Substitutions in a nanobody designed against Veg protein

The target is Veg protein from Eubacteriales, possibly a single domain of it: MIGQNGLASIKANIENHVGEKVTLKSNGGRKKIVVNNGVIEKTYPSIFVVRLDSDTQRTVTYSYSDVLTKSVQIVFGA

The starting nanobody, numbered sequentially rather than by an antibody scheme, is: DVQLQESGGGLVQAGGSLRLSCAASGSISSMTATGWWRQAPGKEREFVARITNSGITKLADSVKGRFTISIDSAENTLALQMNRLKPEDTAVYYCFAARGTTYWGQGTQVTVSS

Structure prediction before any mutation:
Amino acid sequence: MIGQNGLASIKANIENHVGEKVTLKSNGGRKKIVVNNGVIEKTYPSIFVVRLDSDTQRTVTYSYSDVLTKSVQIVFGA
Amino acid sequence: DVQLQESGGGLVQAGGSLRLSCAASGSISSMTATGWWRQAPGKEREFVARITNSGITKLADSVKGRFTISIDSAENTLALQMNRLKPEDTAVYYCFAARGTTYWGQGTQVTVSS
Repeated sequence: MIGQNGLASIKANIENHVGEKVTLKSNGGRKKIVVNNGVIEKTYPSIFVVRLDSDTQRTVTYSYSDVLTKSVQIVFGA
Repeated sequence: DVQLQESGGGLVQAGGSLRLSCAASGSISSMTATGWWRQAPGKEREFVARITNSGITKLADSVKGRFTISIDSAENTLALQMNRLKPEDTAVYYCFAARGTTYWGQGTQVTVSS
């Protein structure tokens, strides 16, 4: 089987869903939860880029490690 | 669960061609994307190609112009046509299908001799 490393599995799964709609929830500080909806646009070795539905001129960057630690929660399809 | 089984691997001389197939237990058209990754000995796995449910394809730069990805809806199979093979293409090739999670096949060996 291709690697059981949690980070590698998360990275491959996100890469396999480039172009897919996603919802991302993250801590915005001061007990604020930030929810972003968008499309996975690009991936890089440590991060991925989501283009926002609410403002298609704007992107937000997330790290694979934050998904691993569940500091960022990702839901595919939306 | 979707179960995936690759076939079509083997030994081929440099410059030759192979066609890999991936049979799926569930409908390929219901997946967000399907495609191929590969892993050479001692290396991390590497993206090769994918095709989305809308027909949009992406290929790794190292295989553009040589590999073609396609879906045979009638046979419910994913195919990878590999032309002008190089020794650097030697790897285990894994098909995948993705819809929220990624399902992987067991892999098929491709060996390109110089």

All structures and outcomes described here are computational predictions, and none comes from a binding experiment.

The first variant makes the substitution Ala98Val in the binder's CDR3, where alanine rests against His17 in the target's helix. It ranks far lower than the starting design, which remains the best design so far. No reliable binding pose emerges. Valine adds two methyl groups close to the backbone, and there is probably too little room for them beside the histidine.

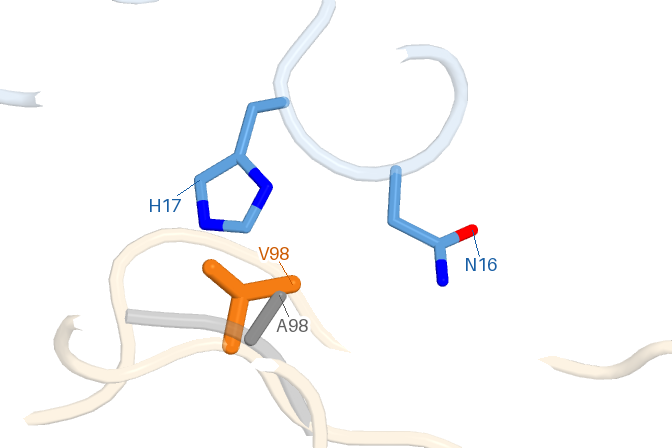
Ala98Val is overlaid on the earlier design's pose near target Asn16 and His17, with the old side chain in gray, the new one in orange and target residues in blue. Here and below, any dashes link polar atoms that lie close in one sampled model; some don't hold up in repeat predictions, and the text doesn't count them.

The next variant combines Thr32Tyr in CDR1 with Arg50Trp in CDR2. The threonine lies against target Glu20 and hydrogen bonds to it, while the arginine touches target Val18. The pair underperforms badly in silico and is discarded. The complex cannot be modelled with confidence. Either aromatic ring might crowd the interface, but their effects cannot be separated.

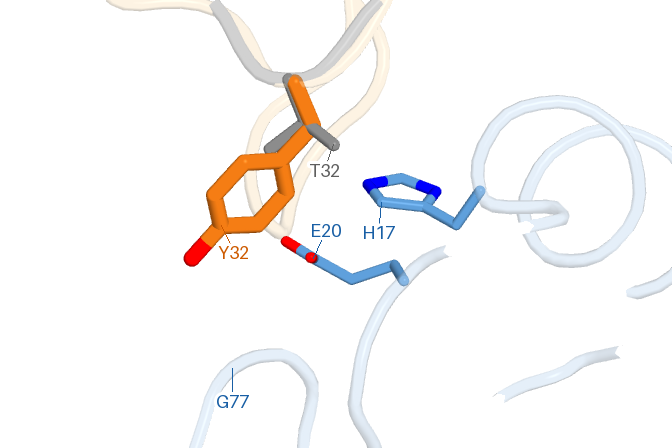
Thr32Tyr is overlaid on the earlier design's pose, with target His17, Glu20 and Gly77.

Phe96Gln and Thr101Leu both alter CDR3. The phenylalanine sits against target Asn16, and the threonine only grazes target Asn13 and His17. This variant ranks far below the starting design and is dropped. Its position on the target is uncertain. Replacing a broad ring with a flexible amide may remove support for the helix, although the leucine could also be responsible.

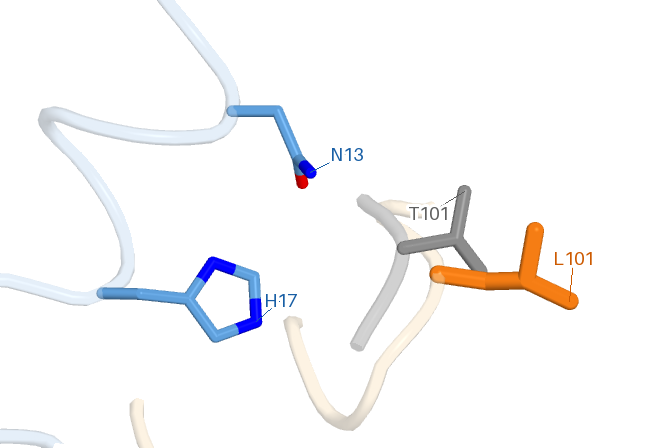
Thr101Leu is overlaid on the earlier design's pose, with target Asn13 and His17.

Phe96Ile changes the same ring beside target Asn16, this time with Gly100Ser. The binder's glycine hydrogen bonds through its backbone to target Asn13 and His17. The result is a much lower rank, and neither substitution is kept. There is no dependable pose to inspect. Isoleucine preserves hydrophobicity but not the flat shape of phenylalanine, and serine may restrict a backbone conformation that glycine adopts easily.

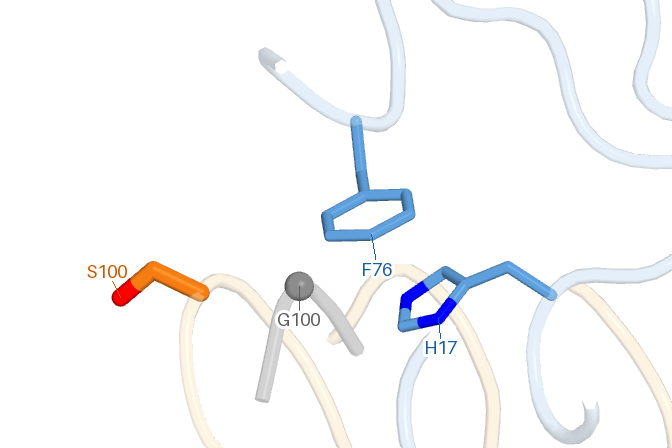
Gly100Ser is shown with target His17 and Phe76.

Another variant pairs Phe96Asn with Gly100Met, again replacing the ring on target Asn16 and the glycine bonded to target Asn13 and His17. It underperforms the starting design by a wide margin and is set aside. The prediction settles on no clear arrangement. The poor showing of every variant lacking Phe96 suggests that the ring matters, though each also carries a second substitution.

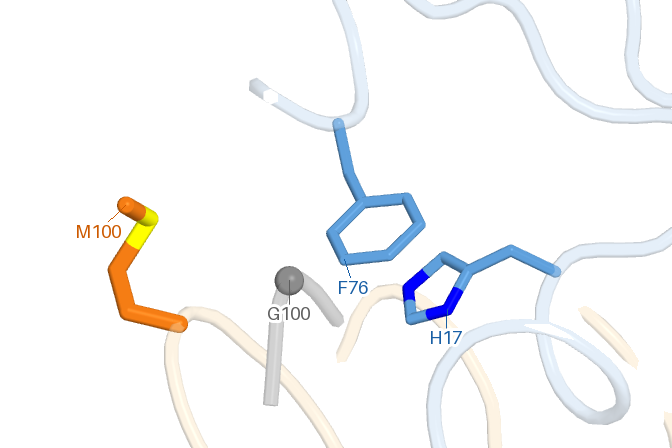
Gly100Met is shown with target His17 and Phe76.

Thr32Gly, made alone, removes the CDR1 side chain that touches and hydrogen bonds to target Glu20. The variant ranks far lower, so threonine stays. No trustworthy pose is obtained. Besides giving up those contacts, glycine may make the loop too flexible to hold its shape.

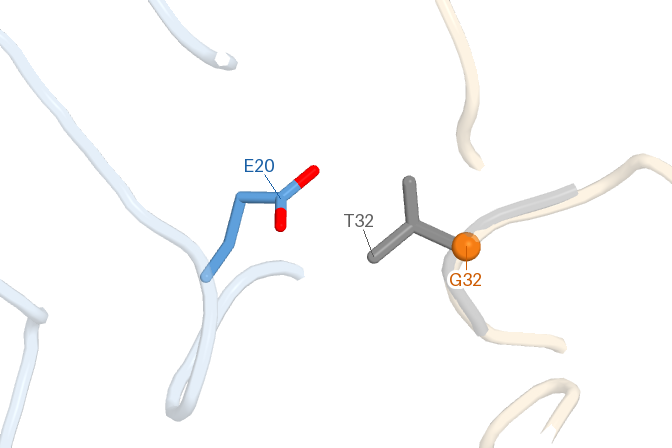
Thr32Gly is overlaid on the earlier design's pose, with target Glu20.

Arg50Lys keeps the positive charge of the CDR2 residue that lies against target Val18. It outperforms the starting design in silico and becomes the best design so far. Lys50 hydrogen bonds to the backbone of target Asn16 and Val18, where the helix gives way to a loop. Helix ends expose carbonyl oxygens, and the compact ammonium group probably reaches these more readily than arginine's broad guanidinium. The binder loses hydrogen bonds from Thr32 to target Glu20 and from Arg45 to the backbone of target Ala8, so neither appears essential.

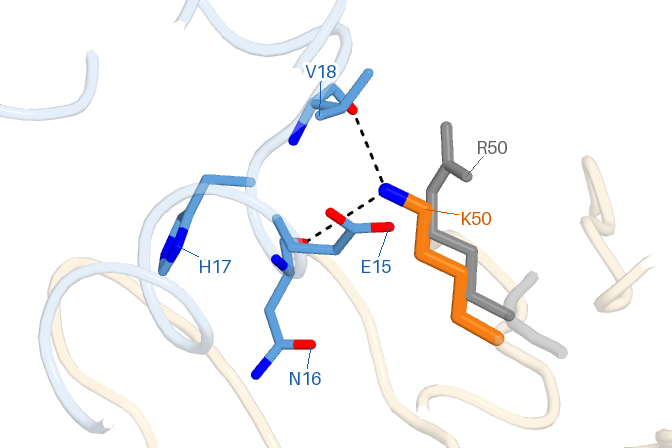
Arg50Lys is shown with target Glu15, Asn16, His17 and Val18.

On this background, Lys50Met replaces the lysine bonded to the backbone of target Asn16 and Val18, and Thr101Ala trims a residue at the fringe of target Asn13 and His17. The variant ranks much lower and is not retained. Its binding mode is unresolved. Methionine resembles lysine in length but cannot donate those hydrogen bonds, a plausible cost to which the alanine may add.

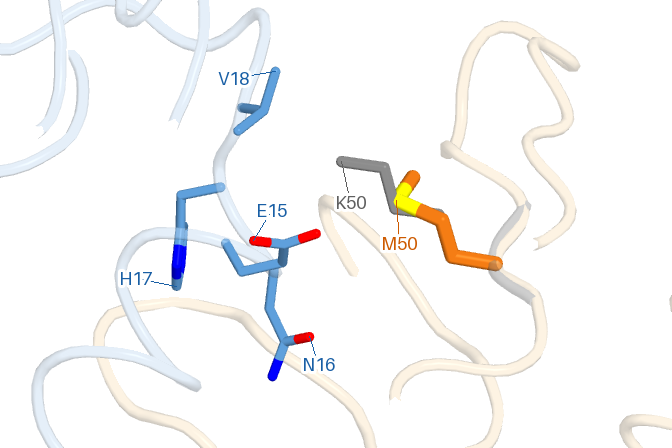
Lys50Met is overlaid on the earlier design's pose, with target Glu15, Asn16, His17 and Val18.

Arg99Phe and Thr101Ser change two lightly engaged CDR3 residues, the arginine brushing target His17 and the threonine brushing target Asn13 and His17. Together they underperform the best design so far, which is left unchanged. The new side chains make the same marginal contacts as the old ones, so the contacts do not explain the decline.

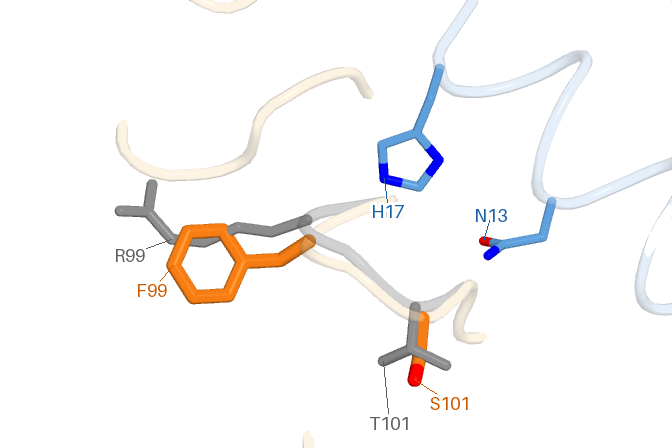
Arg99Phe and Thr101Ser are shown with target Asn13 and His17.

Lys50Arg restores the original residue in place of the lysine bonded to the target backbone, while Thr101Gly removes the side chain near target Asn13 and His17. This combination ranks far lower and is dropped. It yields no convincing pose. Arginine already ranks below lysine here, but the starting design does dock with it and differs from this variant only at position 101. Thr101 may therefore help to shape CDR3 despite its scant contact with the target.

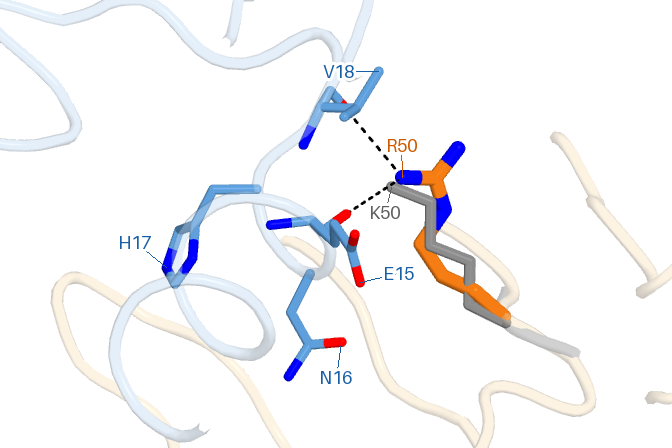
Lys50Arg is shown with target Glu15, Asn16, His17 and Val18.

Ala98Ser is next combined with Gly100Phe. In the best design so far, the alanine lightly touches target Asn16 and His17, and the glycine backbone bonds to target Asn13 and His17. The variant underperforms heavily in silico and is not carried forward. Ser98 hydrogen bonds to target Asn13 and Asn16, while Phe100 keeps only the backbone bond to Asn13. The binder's Thr32 gains a bond to target His17 and Lys50 settles against target Asn16, but Thr102 loses its backbone bond to target Asn13 and its bond to Asn16. The new interactions seem to displace a better network, though neither substitution can be singled out.

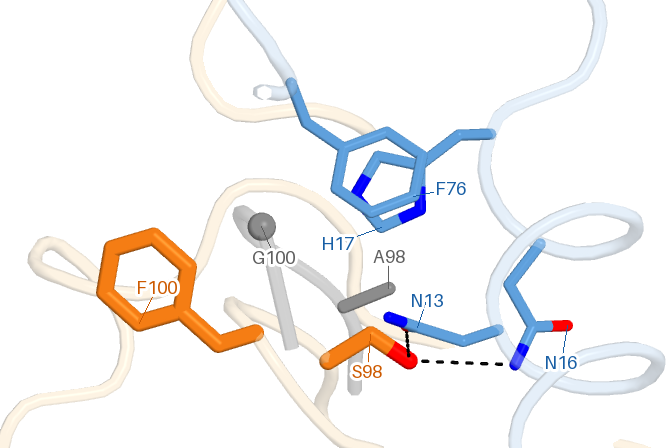
Ala98Ser and Gly100Phe are shown with target Asn13, Asn16, His17 and Phe76.

Gly100Gln alone adds a long polar side chain to the residue whose backbone bonds to target Asn13 and His17. It ranks lower than the best design so far, and glycine is retained. Gln100 keeps the bond to Asn13, loses that to His17, and reaches target Phe76 in a strand, lying against it and hydrogen bonding to its backbone. The binder's Arg99 gains a backbone bond to target His17 and Thr52 meets target Glu20, but framework residues Trp37 and Trp104 both lose contact with target Ala12. A shift that loosens this framework packing may outweigh the gains.

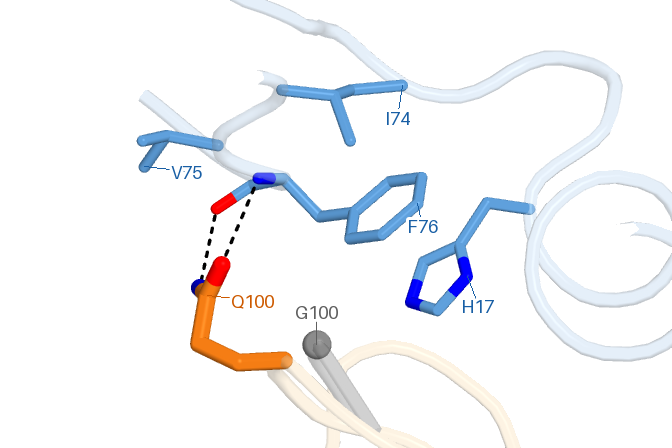
Gly100Gln is shown with target His17, Ile74, Val75 and Phe76.

Ala33Pro changes a CDR1 residue that makes only glancing contact with target Asn16. The variant ranks far lower and is set aside. No pose is predicted with confidence, leaving no contacts to explain the result. Proline constrains the backbone, perhaps in a way that this design cannot accommodate.

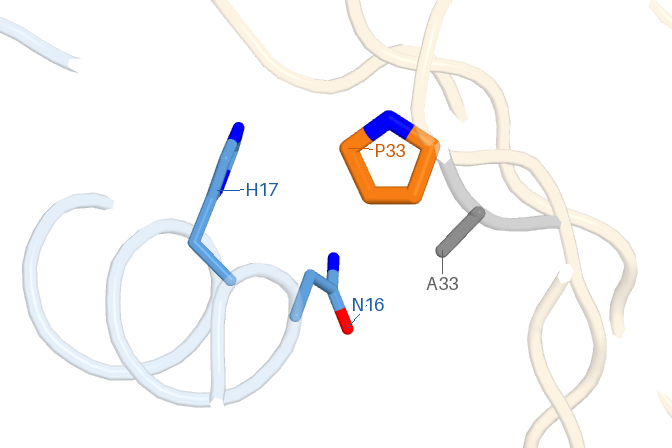
Ala33Pro is shown with target Asn16 and His17.

Ala33Pro, again replacing the alanine near target Asn16, is then paired with Asn53Arg in CDR2, where asparagine has no consistent contact with the target. The pair outperforms the best design so far and takes its place. Both new residues lie against target Glu20, and Arg53 forms a salt bridge with it. The binder's Trp37 and Ala98 gain packing against target Asn16, while Trp104 loses it against target Ala12. Comparison with proline alone shows that Arg53 makes the difference in this background, probably by anchoring the binder at the glutamate. Arginine without the proline is untested.

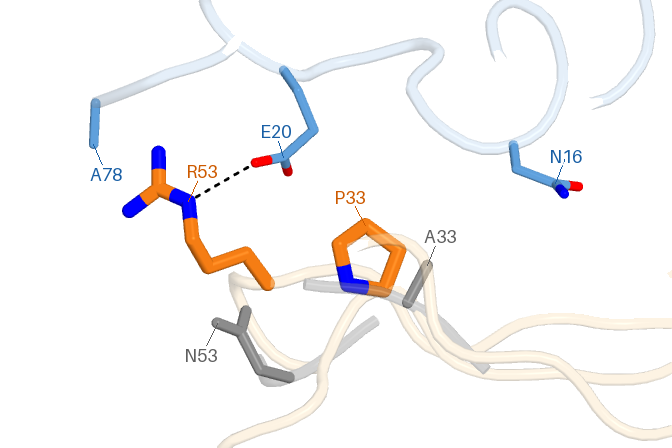
Ala33Pro and Asn53Arg are shown with target Asn16, Glu20 and Ala78.

Arg53Ser replaces the arginine that forms the salt bridge with target Glu20, and Gly100Gln replaces the glycine bonded to target Asn13 and His17. This variant ranks higher and becomes the best design so far. Ser53 hydrogen bonds to Glu20 through both its backbone and its hydroxyl, so a positive charge is apparently not required. Gln100 keeps the bond to Asn13 and again packs against target Phe76 and bonds to its backbone, while the binder's Arg99 backbone takes up target His17. Trp37 and Ala98 give up their packing against target Asn16. Because glutamine ranks lower in the earlier background, its value may depend on Pro33 and Ser53, or the serine may account for the gain.

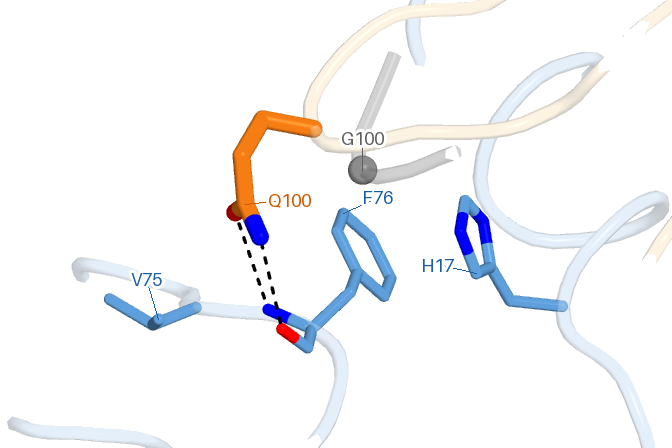
Gly100Gln is shown with target His17, Val75 and Phe76.

Pro33Tyr puts an aromatic side chain where proline now rests against target His17 and Glu20. It underperforms sharply, and proline stays. The model finds no reliable placement for the binder. Tyrosine is probably too large for this space, and it also releases the constraint on the backbone.

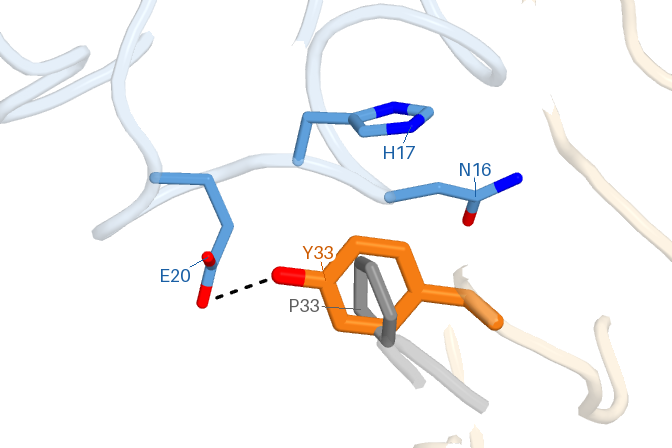
Pro33Tyr is shown with target Asn16, His17 and Glu20.

Pro33Ala returns the same residue, lying against target His17 and Glu20, to its original identity. The variant ranks far below the best design so far and is not kept. Ala33 only skims target Asn16. The binder's Thr32 moves against target His17 and Glu20, but Ser53 loses both hydrogen bonds to the glutamate. Proline thus appears to support the CDR2 contact. Given its poor showing without a substitution at position 53, the two positions probably work together.

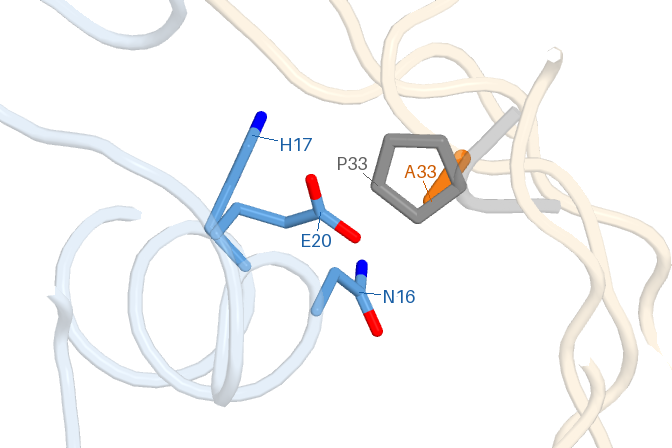
Pro33Ala is shown with target Asn16, His17 and Glu20.

The best design overall carries Ala33Pro, Arg50Lys, Asn53Ser and Gly100Gln. It ranks far higher in silico than the starting design, and its interface is predicted with confidence. Its sequence is: DVQLQESGGGLVQAGGSLRLSCAASGSISSMTPTGWWRQAPGKEREFVAKITSSGITKLADSVKGRFTISIDSAENTLALQMNRLKPEDTAVYYCFAARQTTYWGQGTQVTVSS

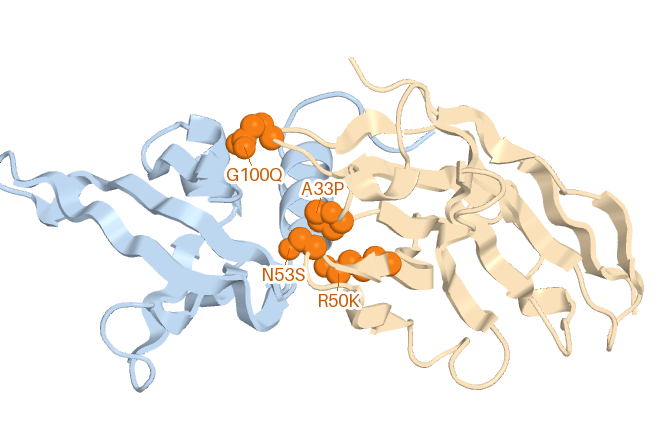
The whole final complex is shown with the target in pale blue, the binder in pale orange and side chains that differ from the start as orange spheres.

The predictions favor a binder that holds the target's helix with both its framework and CDR3. Trp37 packs against target Ala12 and Glu15 and hydrogen bonds to Asn16, while Arg45 and Trp104 cover target Ile2 and Thr102 bonds to target Asn13 and Asn16. These binder positions are never varied, so their importance is inferred from contacts alone. The models also favor keeping the Phe96 ring against target Asn16 and the small Ala98 against target His17, which the backbones of Ala98 and Arg99 also engage.

Around the end of the helix, the preferred residue at binder position 50 is lysine, which in the final design donates hydrogen bonds to the backbone of target Glu15, Asn16 and Val18. Target Glu20 is best served by a compact, rigid Pro33 together with a hydrogen bonding partner at position 53, with serine in the highest-ranked design. Gln100 extends the interface to target Phe76, but features in an improvement only alongside that pair.

The predictions disfavor valine at binder position 98, glycine at 32, tyrosine or alanine at 33 once Ser53 is present, and proline at 33 while Asn53 remains. Replacing Phe96 or Thr101 also looks unwise, although that evidence comes from paired substitutions. Additional contacts are not by themselves predicted to improve binding, particularly when they come at the expense of existing ones on the helix.